The target is a DUF1488 domain-containing protein from the Rhizobium/Agrobacterium group.

Target sequence: MTVSFPNAARSYDETKQRIRFLGHDGMFEVKFFLNIEALGLDRPVRDLSEADYLKAFDAMRAKILKVAERLYKSRGGNAVNLESSDF

Starting nanobody, numbered sequentially along the chain: QVQLVESGGGLVQPRGSLRLSCAASGFTSSIVLMSWYRQAPGKEREMVSTIWIDDGDTNYSDSVKGRFTISRDNAKNTVYLHMNSLKPEDTAVYYCNAMALGSSPWGQGTQVTVSS

Predicted structure:
């Protein structure tokens, strides 16, 4: 099964400390969640903002989506979590 | 899988200048931004300056604005901190940090001492 990412929308979930984005396997929607720790570990003297995490996501979008596609292919399902160890 | 090595620290007189270097190696294409932090004795580590790799956007703490400049050499995976008009309160160990996919490594630090 293959997933594509025609919709570039993404959102930050502060409560769960992750970025949500969506893919499609044909007509089926697949949810993807990227733990923000995978964009970098905590800064000791500075909190990154929602805008900074989304900027980081956008800068690395192609690499993130390639990993997301790989994980969907191996795991399946309608929700896929991406963690630091997946990179 | 990204390694950082700082260099360029030393002893300098007030109002003097130094250039710090942070050379990145390994999977450098995964780096989103690079930063300089510093830690004086008895104080917490604090951000000094940040540069975003993709667009070159920079940020500075208020304590160094107008005196320090962060820059990047496109070809060498190296970030510099140009420090001018140094003050005794700039005395600290300076650390390089990278925010990268899957990791956020730190360098070993380089000591900067501004004597009065």
């Amino acid at each position: 099964m293959t997933v594509s990412f025609p919709n570039a929308a993404r959102s930050y979930d502060e409560t769960k400390q992750r970025i949500r984005f969506l893919g499609h396997d044909g007509m089926f929607e697949v949810k993807f969640f990227l733990n923000i720790e995978a964009l970098g570990l905590d800064r000791p003297v500075r909190d990154l903002s929602e805008a900074d995490y989304l900027k980081a996501f956008d800068a690395m979008r192609a690499k993130i989506l390639k990993v997301a596609e790989r994980l969907y292919k191996s795991r399946g399902g309608n929700a896929v979590n991406l963690e630091s160890s997946d990179f | 899988q990204v390694q950082l090595v700082e260099s360029g620290g030393g002893l300098v007189q007030p109002r003097g200048s130094l250039r710090l270097s942070c050379a990145a190696s390994g999977f450098t294409s995964s780096i989103v931004l690079m930063s300089w932090y510093r830690q004086a004795p008895g104080k917490e580590r604090e951000m000094v300056s940040t540069i975003w790799i993709d667009d070159g956007d920079t940020n500075y703490s208020d304590s160094v604005k107008g005196r320090f400049t962060i820059s990047r050499d496109n070809a060498k995976n190296t970030v510099y901190l140009h420090m001018n008009s140094l003050k005794p309160e700039d005395t600290a160990v300076y650390y390089c940090n990278a925010m990268a996919l899957g990791s956020s490594p730190w360098g070993q630090g380089t000591q900067v001492t501004v004597s009065s």

All structures and binding outcomes described here are computed predictions rather than measurements.

## Trial 1: Gly102 to His

Binder Gly102, in CDR3, makes a backbone-to-backbone hydrogen bond with target Ala38. Mutation to His is predicted to weaken binding greatly. The hydrogen bond survives, but other contacts shift: binder Leu101 loses target Ile64, binder Val32 trades target Ala56 for Ala59, and binder Tyr37 and Met99 gain target Arg46. Accommodating a side chain here probably disturbs how the nanobody sits. The starting design remains the baseline.

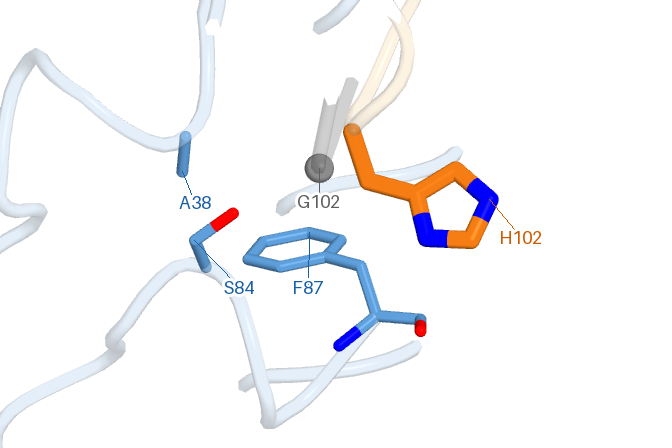
Gly102 to His near target Ala38, Ser84 and Phe87, with the old residue gray, the new one orange and target residues blue. Dashes in these pictures mark polar contacts in a single prediction; the text counts only contacts that most of the models share.

## Trial 2: Gly102 to Ile

The same glycine, bonded to target Ala38, now becomes a branched hydrophobic residue. Predicted affinity falls steeply. Ile102 keeps the hydrogen bond and rests against target Phe87, while binder Glu44 gains a salt bridge to target Arg46 and binder Val32 again moves from target Ala56 to Ala59. The added contacts do not compensate, suggesting that the loop needs glycine's small size or backbone freedom.

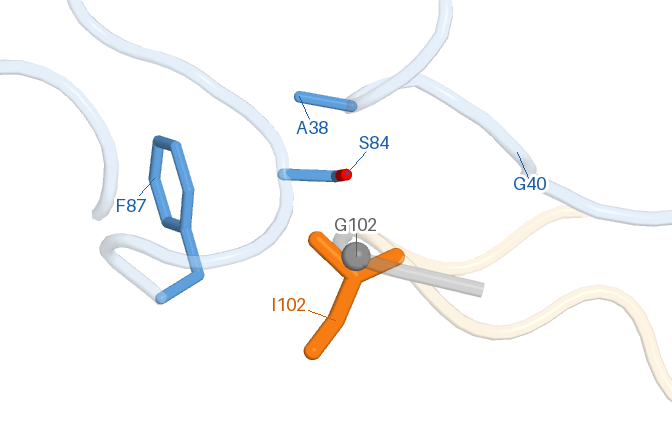
Gly102 to Ile, with target Ala38, Gly40, Ser84 and Phe87.

## Trial 3: Ile31 to Val

Binder Ile31, in CDR1, only grazes target Met60. Shortening it to Val is predicted to be tolerated, with essentially no change in binding. Val31 is equally peripheral, which probably explains the indifference, and a new hydrogen bond from binder Tyr37 to target Arg43 brings no evident benefit. The baseline keeps Ile31.

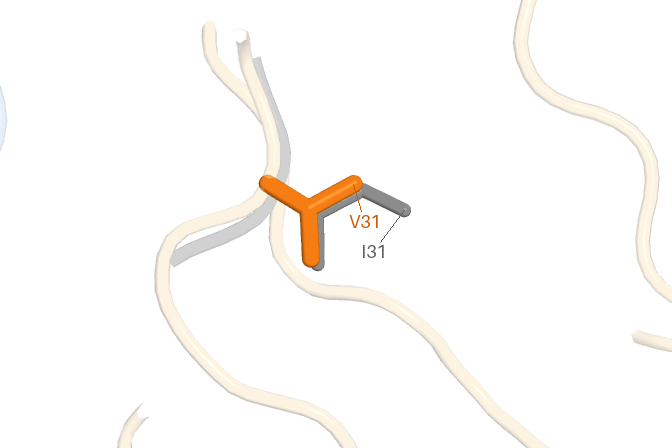
Ile31 to Val, with no target residue near enough to be drawn.

## Trial 4: Trp52 to Gln

In CDR2, binder Trp52 lies against Asp52, Lys55 and Ala56 on a target helix. Replacing it with Gln is predicted to be severely damaging. The calculation finds no reliable binding arrangement, so new contacts cannot be assigned. A smaller, polar side chain probably cannot replace the broad surface of the indole ring.

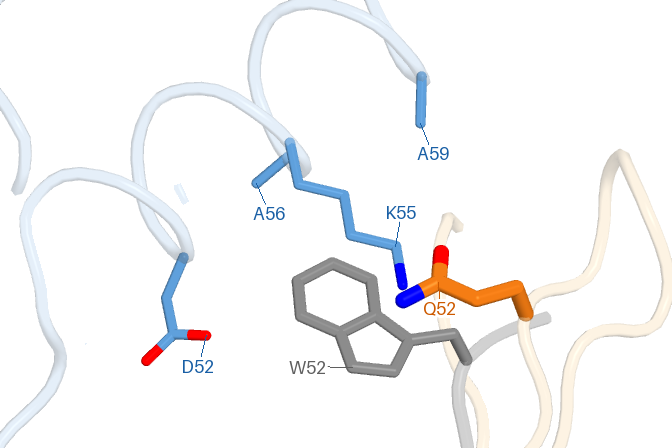
Trp52 to Gln, with target Asp52, Lys55, Ala56 and Ala59.

## Trial 5: Ser104 to Phe

Binder Ser104, in CDR3, touches Gly40 and Leu41 in a target loop. Mutation to Phe is predicted to impair binding. The ring contacts target Gly40 and Asp42 but leaves Leu41. Exposed backbone and a charged aspartate probably make a poor setting for a large nonpolar group, and Ser104 stays.

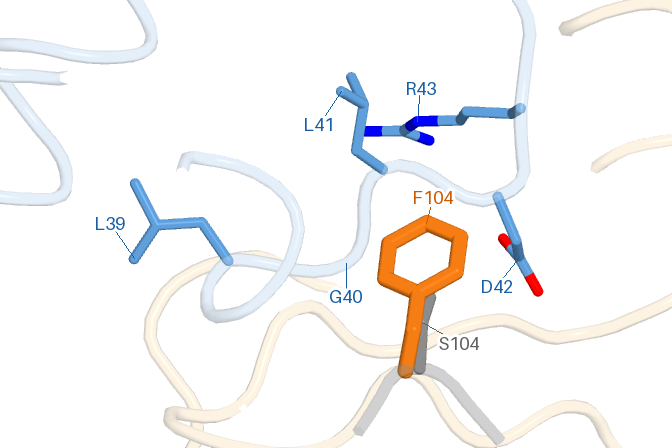
Ser104 to Phe, with target Leu39, Gly40, Leu41, Asp42 and Arg43.

## Trial 6: Ser104 to Tyr

Tyr, an aromatic residue with a hydroxyl, next replaces the serine beside target Gly40 and Leu41. The calculation disfavors this mutation. Tyr104 preserves both contacts, so the list of partners does not explain the loss. Its bulk may be the difficulty, as with Phe.

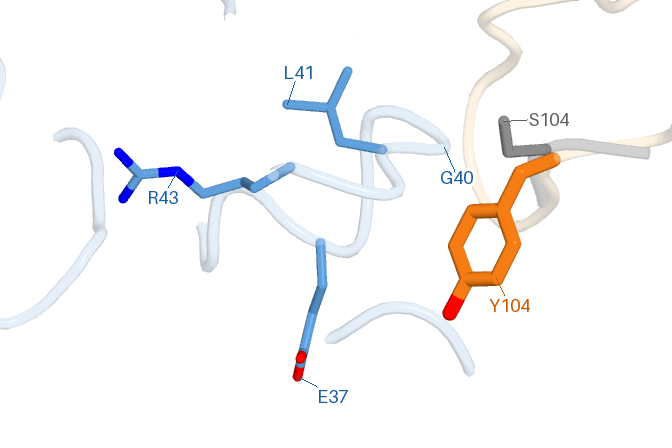
Ser104 to Tyr, with target Glu37, Gly40, Leu41 and Arg43.

## Trial 7: Asp55 to Gln

Binder Asp55, in CDR2, forms a salt bridge with target Lys55. With neutral Gln in its place, predicted affinity is about the same. Gln55 still leans on the lysine, while binder Met99 and Leu101 pick up target Gly40 and Leu39, respectively. The salt bridge appears dispensable, perhaps because binder Asp57 also pairs with that lysine. The baseline retains Asp55.

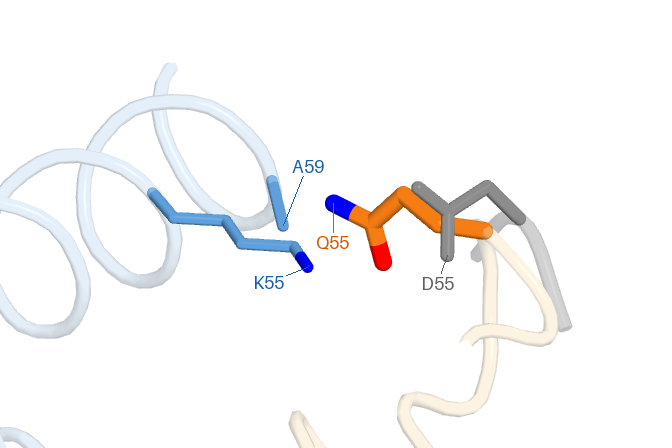
Asp55 to Gln, with target Lys55 and Ala59.

## Trial 8: Asp55 to Trp

Here the aspartate paired with target Lys55 becomes Trp. The mutation is predicted to weaken binding and is not kept. Trp55 contacts target Lys55 and Ala59. Since Gln gives up the charge without a penalty, the likelier problem is the ring's size or hydrophobicity beside a charged residue.

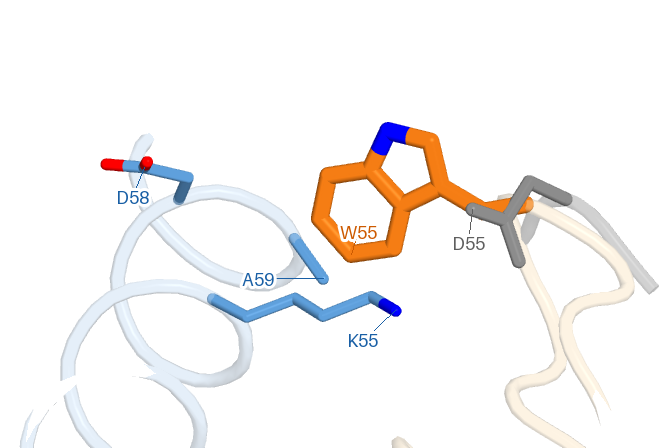
Asp55 to Trp, with target Lys55, Asp58 and Ala59.

## Trial 9: Ser30 to Asn

Binder Ser30, in CDR1, makes only glancing contact with target Met60. Mutation to Asn is predicted to strengthen binding. Asn30 forms a hydrogen bond with target Lys63. The longer side chain probably brings an acceptor within reach of the lysine, putting a marginal position to use. This design becomes the baseline.

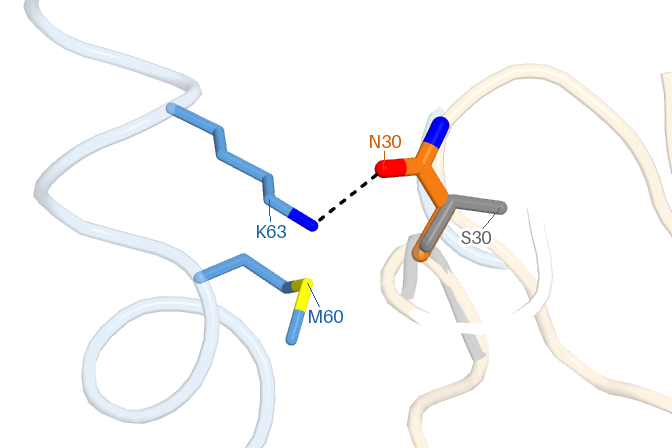
Ser30 to Asn, with target Met60 and Lys63.

## Trial 10: Trp52 to Met

Binder Trp52, still covering target Asp52, Lys55 and Ala56, is changed to flexible, nonpolar Met. Predicted affinity drops far below the baseline. Met52 touches only target Lys55. Hydrophobicity alone seems insufficient, probably because a narrow chain cannot span the helix face as a flat ring does.

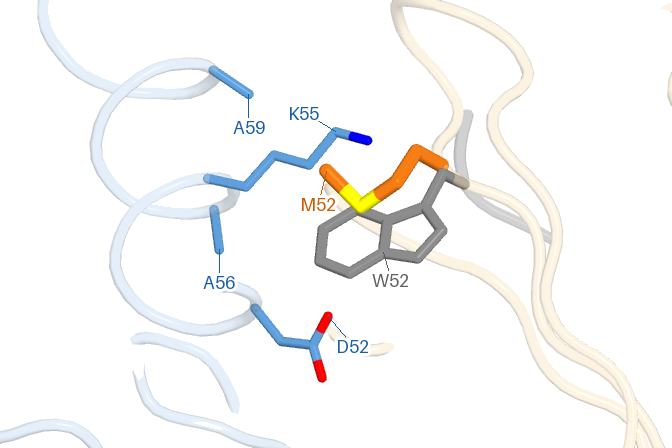
Trp52 to Met, with target Asp52, Lys55, Ala56 and Ala59.

## Trial 11: Ser104 to Leu

In the current baseline, binder Ser104 touches target Gly40 and Asp42 and hydrogen-bonds to target Arg46. Mutation to Leu is predicted to be damaging. Leu104 contacts target Gly40, Leu41 and Asp42 but cannot make the hydrogen bond. Together with Phe and Tyr, this suggests that the position suits a small polar residue.

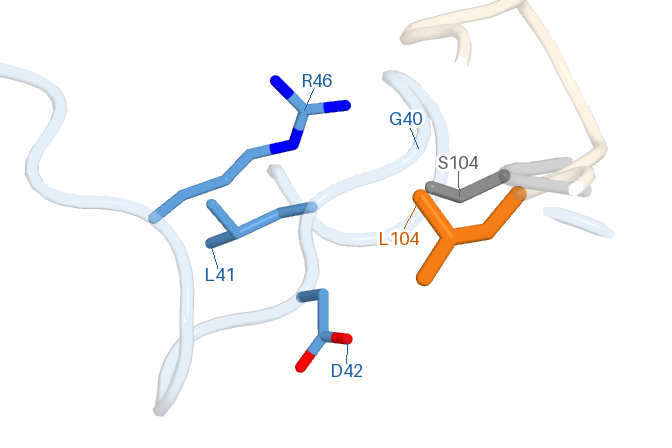
Ser104 to Leu, with target Gly40, Leu41, Asp42 and Arg46.

## Trial 12: Trp52 to Glu

Glu replaces the binder tryptophan that rests on target Asp52, Lys55 and Ala56. It is strongly disfavored by the calculation, which yields no dependable placement of the nanobody. Glu could in principle pair with the lysine, but it could also repel the aspartate. The failing it shares with Gln and Met is probably the missing ring.

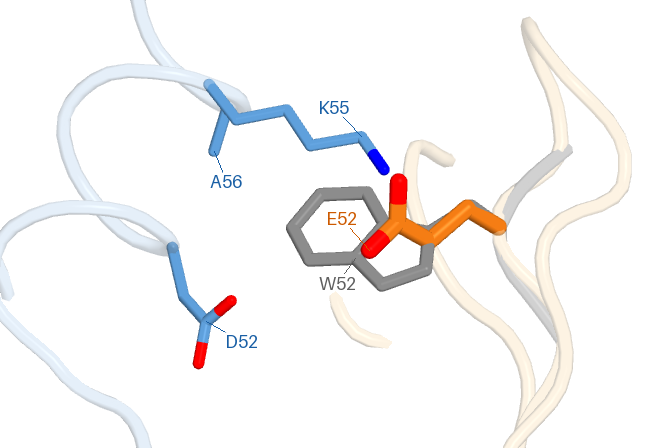
Trp52 to Glu, overlaid on the earlier design's pose, with target Asp52, Lys55 and Ala56.

## Trial 13: Met99 to Arg

Binder Met99, in CDR3, makes hydrophobic contact with target Leu39 and Leu48. Mutation to Arg is predicted to improve binding. Arg99 lies along target Gly40, Leu41 and Leu48, hydrogen-bonds to the Gly40 backbone and forms a salt bridge with Asp47. Its long stem likely preserves nonpolar packing while its charged tip adds polar interactions, apparently outweighing the nearby positive charge of target Arg43. Arg99 joins Asn30 in the baseline.

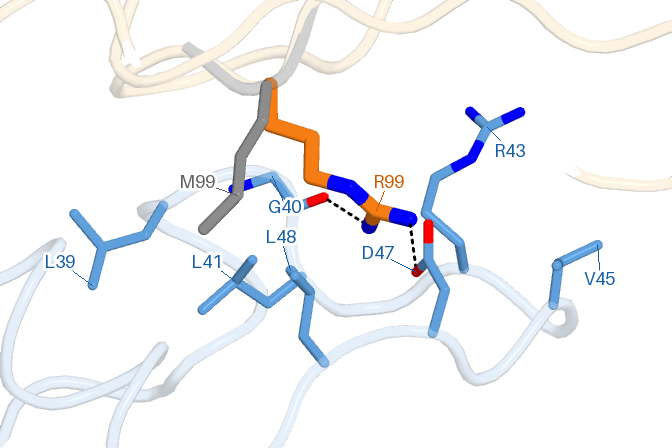
Met99 to Arg, with target Leu39, Gly40, Leu41, Arg43, Val45, Asp47 and Leu48.

## Trial 14: Val32 to Ile

Binder Val32, in CDR1, sits against target Ala56 and Met60. When it is mutated to Ile, predicted affinity rises. Ile32 keeps both contacts and also reaches target Leu39. The extra methylene probably fills space in this hydrophobic patch while preserving valine's branched shape. The mutation is carried into the baseline.

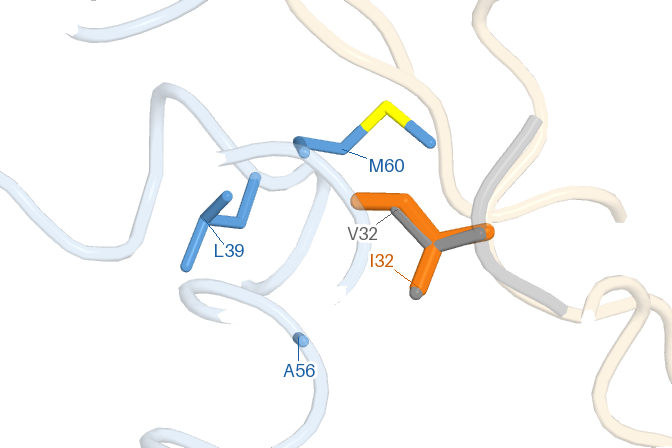
Val32 to Ile, with target Leu39, Ala56 and Met60.

## Trial 15: Gly102 to Ile

Binder Gly102 still hydrogen-bonds through its backbone to target Ala38, and Ile is now tested alongside Asn30, Ile32 and Arg99. The mutation is predicted to impair binding severely. This time no trustworthy complex emerges. The changes elsewhere evidently do not relieve the apparent need for glycine, which is retained.

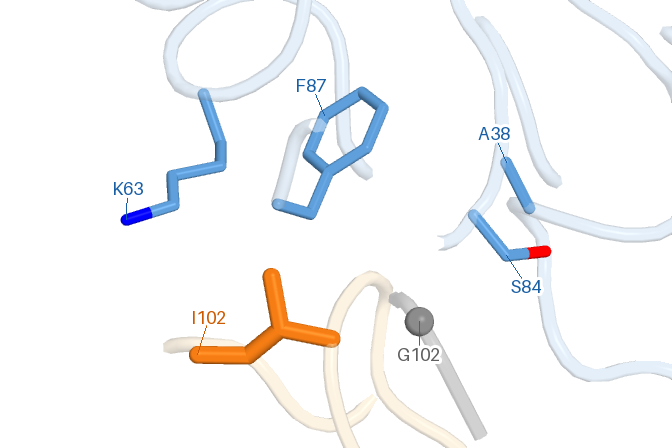
Gly102 to Ile, with target Ala38, Lys63, Ser84 and Phe87.

## Trial 16: Arg99 to Gln

In the baseline as now modelled, binder Arg99 hydrogen-bonds to the backbone of target Gly40 and Arg43, touches Gly40, Leu41 and Val45, and makes its salt bridge with Asp42. Mutation to Gln is predicted to weaken binding. Gln99 keeps the interactions with target Gly40 and Leu41 but loses the others. Arginine's reach and charge probably both contribute, although this mutation cannot separate them. Arg99 stays.

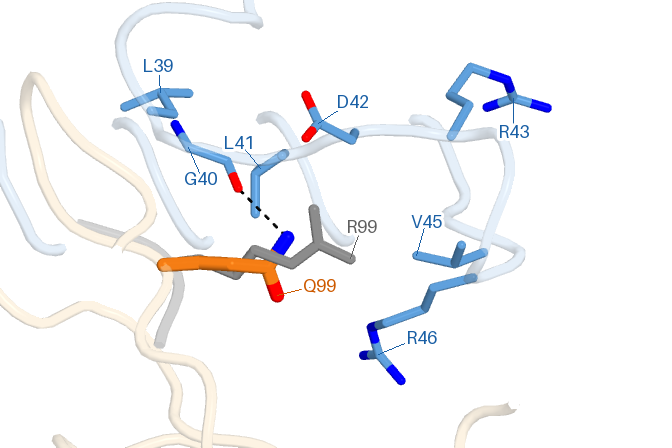
Arg99 to Gln, with target Leu39, Gly40, Leu41, Asp42, Arg43, Val45 and Arg46.

## The resulting design

The best design combines Ser30 to Asn, Val32 to Ile and Met99 to Arg. Its interface is modelled with confidence, and it is predicted to bind far better than the starting nanobody.

Final sequence: QVQLVESGGGLVQPRGSLRLSCAASGFTSNIILMSWYRQAPGKEREMVSTIWIDDGDTNYSDSVKGRFTISRDNAKNTVYLHMNSLKPEDTAVYYCNARALGSSPWGQGTQVTVSS

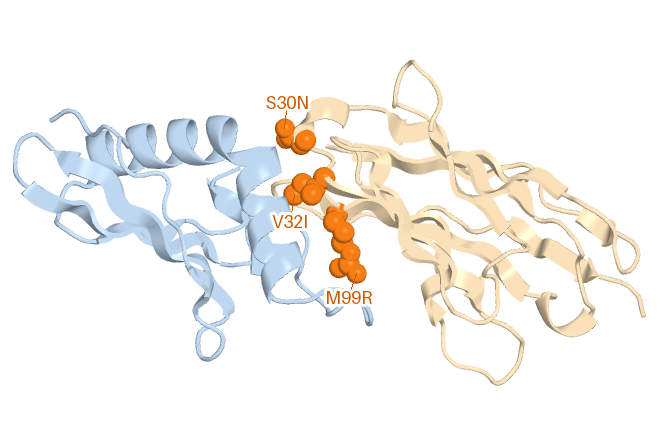
The whole final complex, with the target pale blue, the binder pale orange and side chains that differ from the start as orange spheres.

## What the target asks of a binder

On the target's helical surface, the predictions favor close-fitting nonpolar side chains: binder Trp52 across target Asp52, Lys55 and Ala56, and binder Ile32 against target Leu39, Ala56 and Met60. Binder Leu101 also packs against target Met60, Lys63 and Phe87, though it is not varied here. Polar residues suit the neighboring lysines. Binder Asn30 and Ser29 hydrogen-bond to target Lys63, and binder Asp55 and Asp57 pair with target Lys55. Position 55 also accepts Gln, and peripheral position 31 accepts Val.

Along the target loop, the predictions favor a long, positive side chain at binder position 99, able to reach backbone carbonyls and an aspartate. They also favor Gly102 beside target Ala38 and a small polar residue at position 104, where Ser finally hydrogen-bonds to target Asp42. Backbone hydrogen bonds from binder Ala100 to target Gly40 and from binder Gly102 to target Ala38 help hold CDR3 in place.

The changes most strongly disfavored are removing the ring at binder position 52 and adding a bulky side chain at 102. Large residues at 104 and Trp at 55 carry smaller predicted penalties and are also best avoided.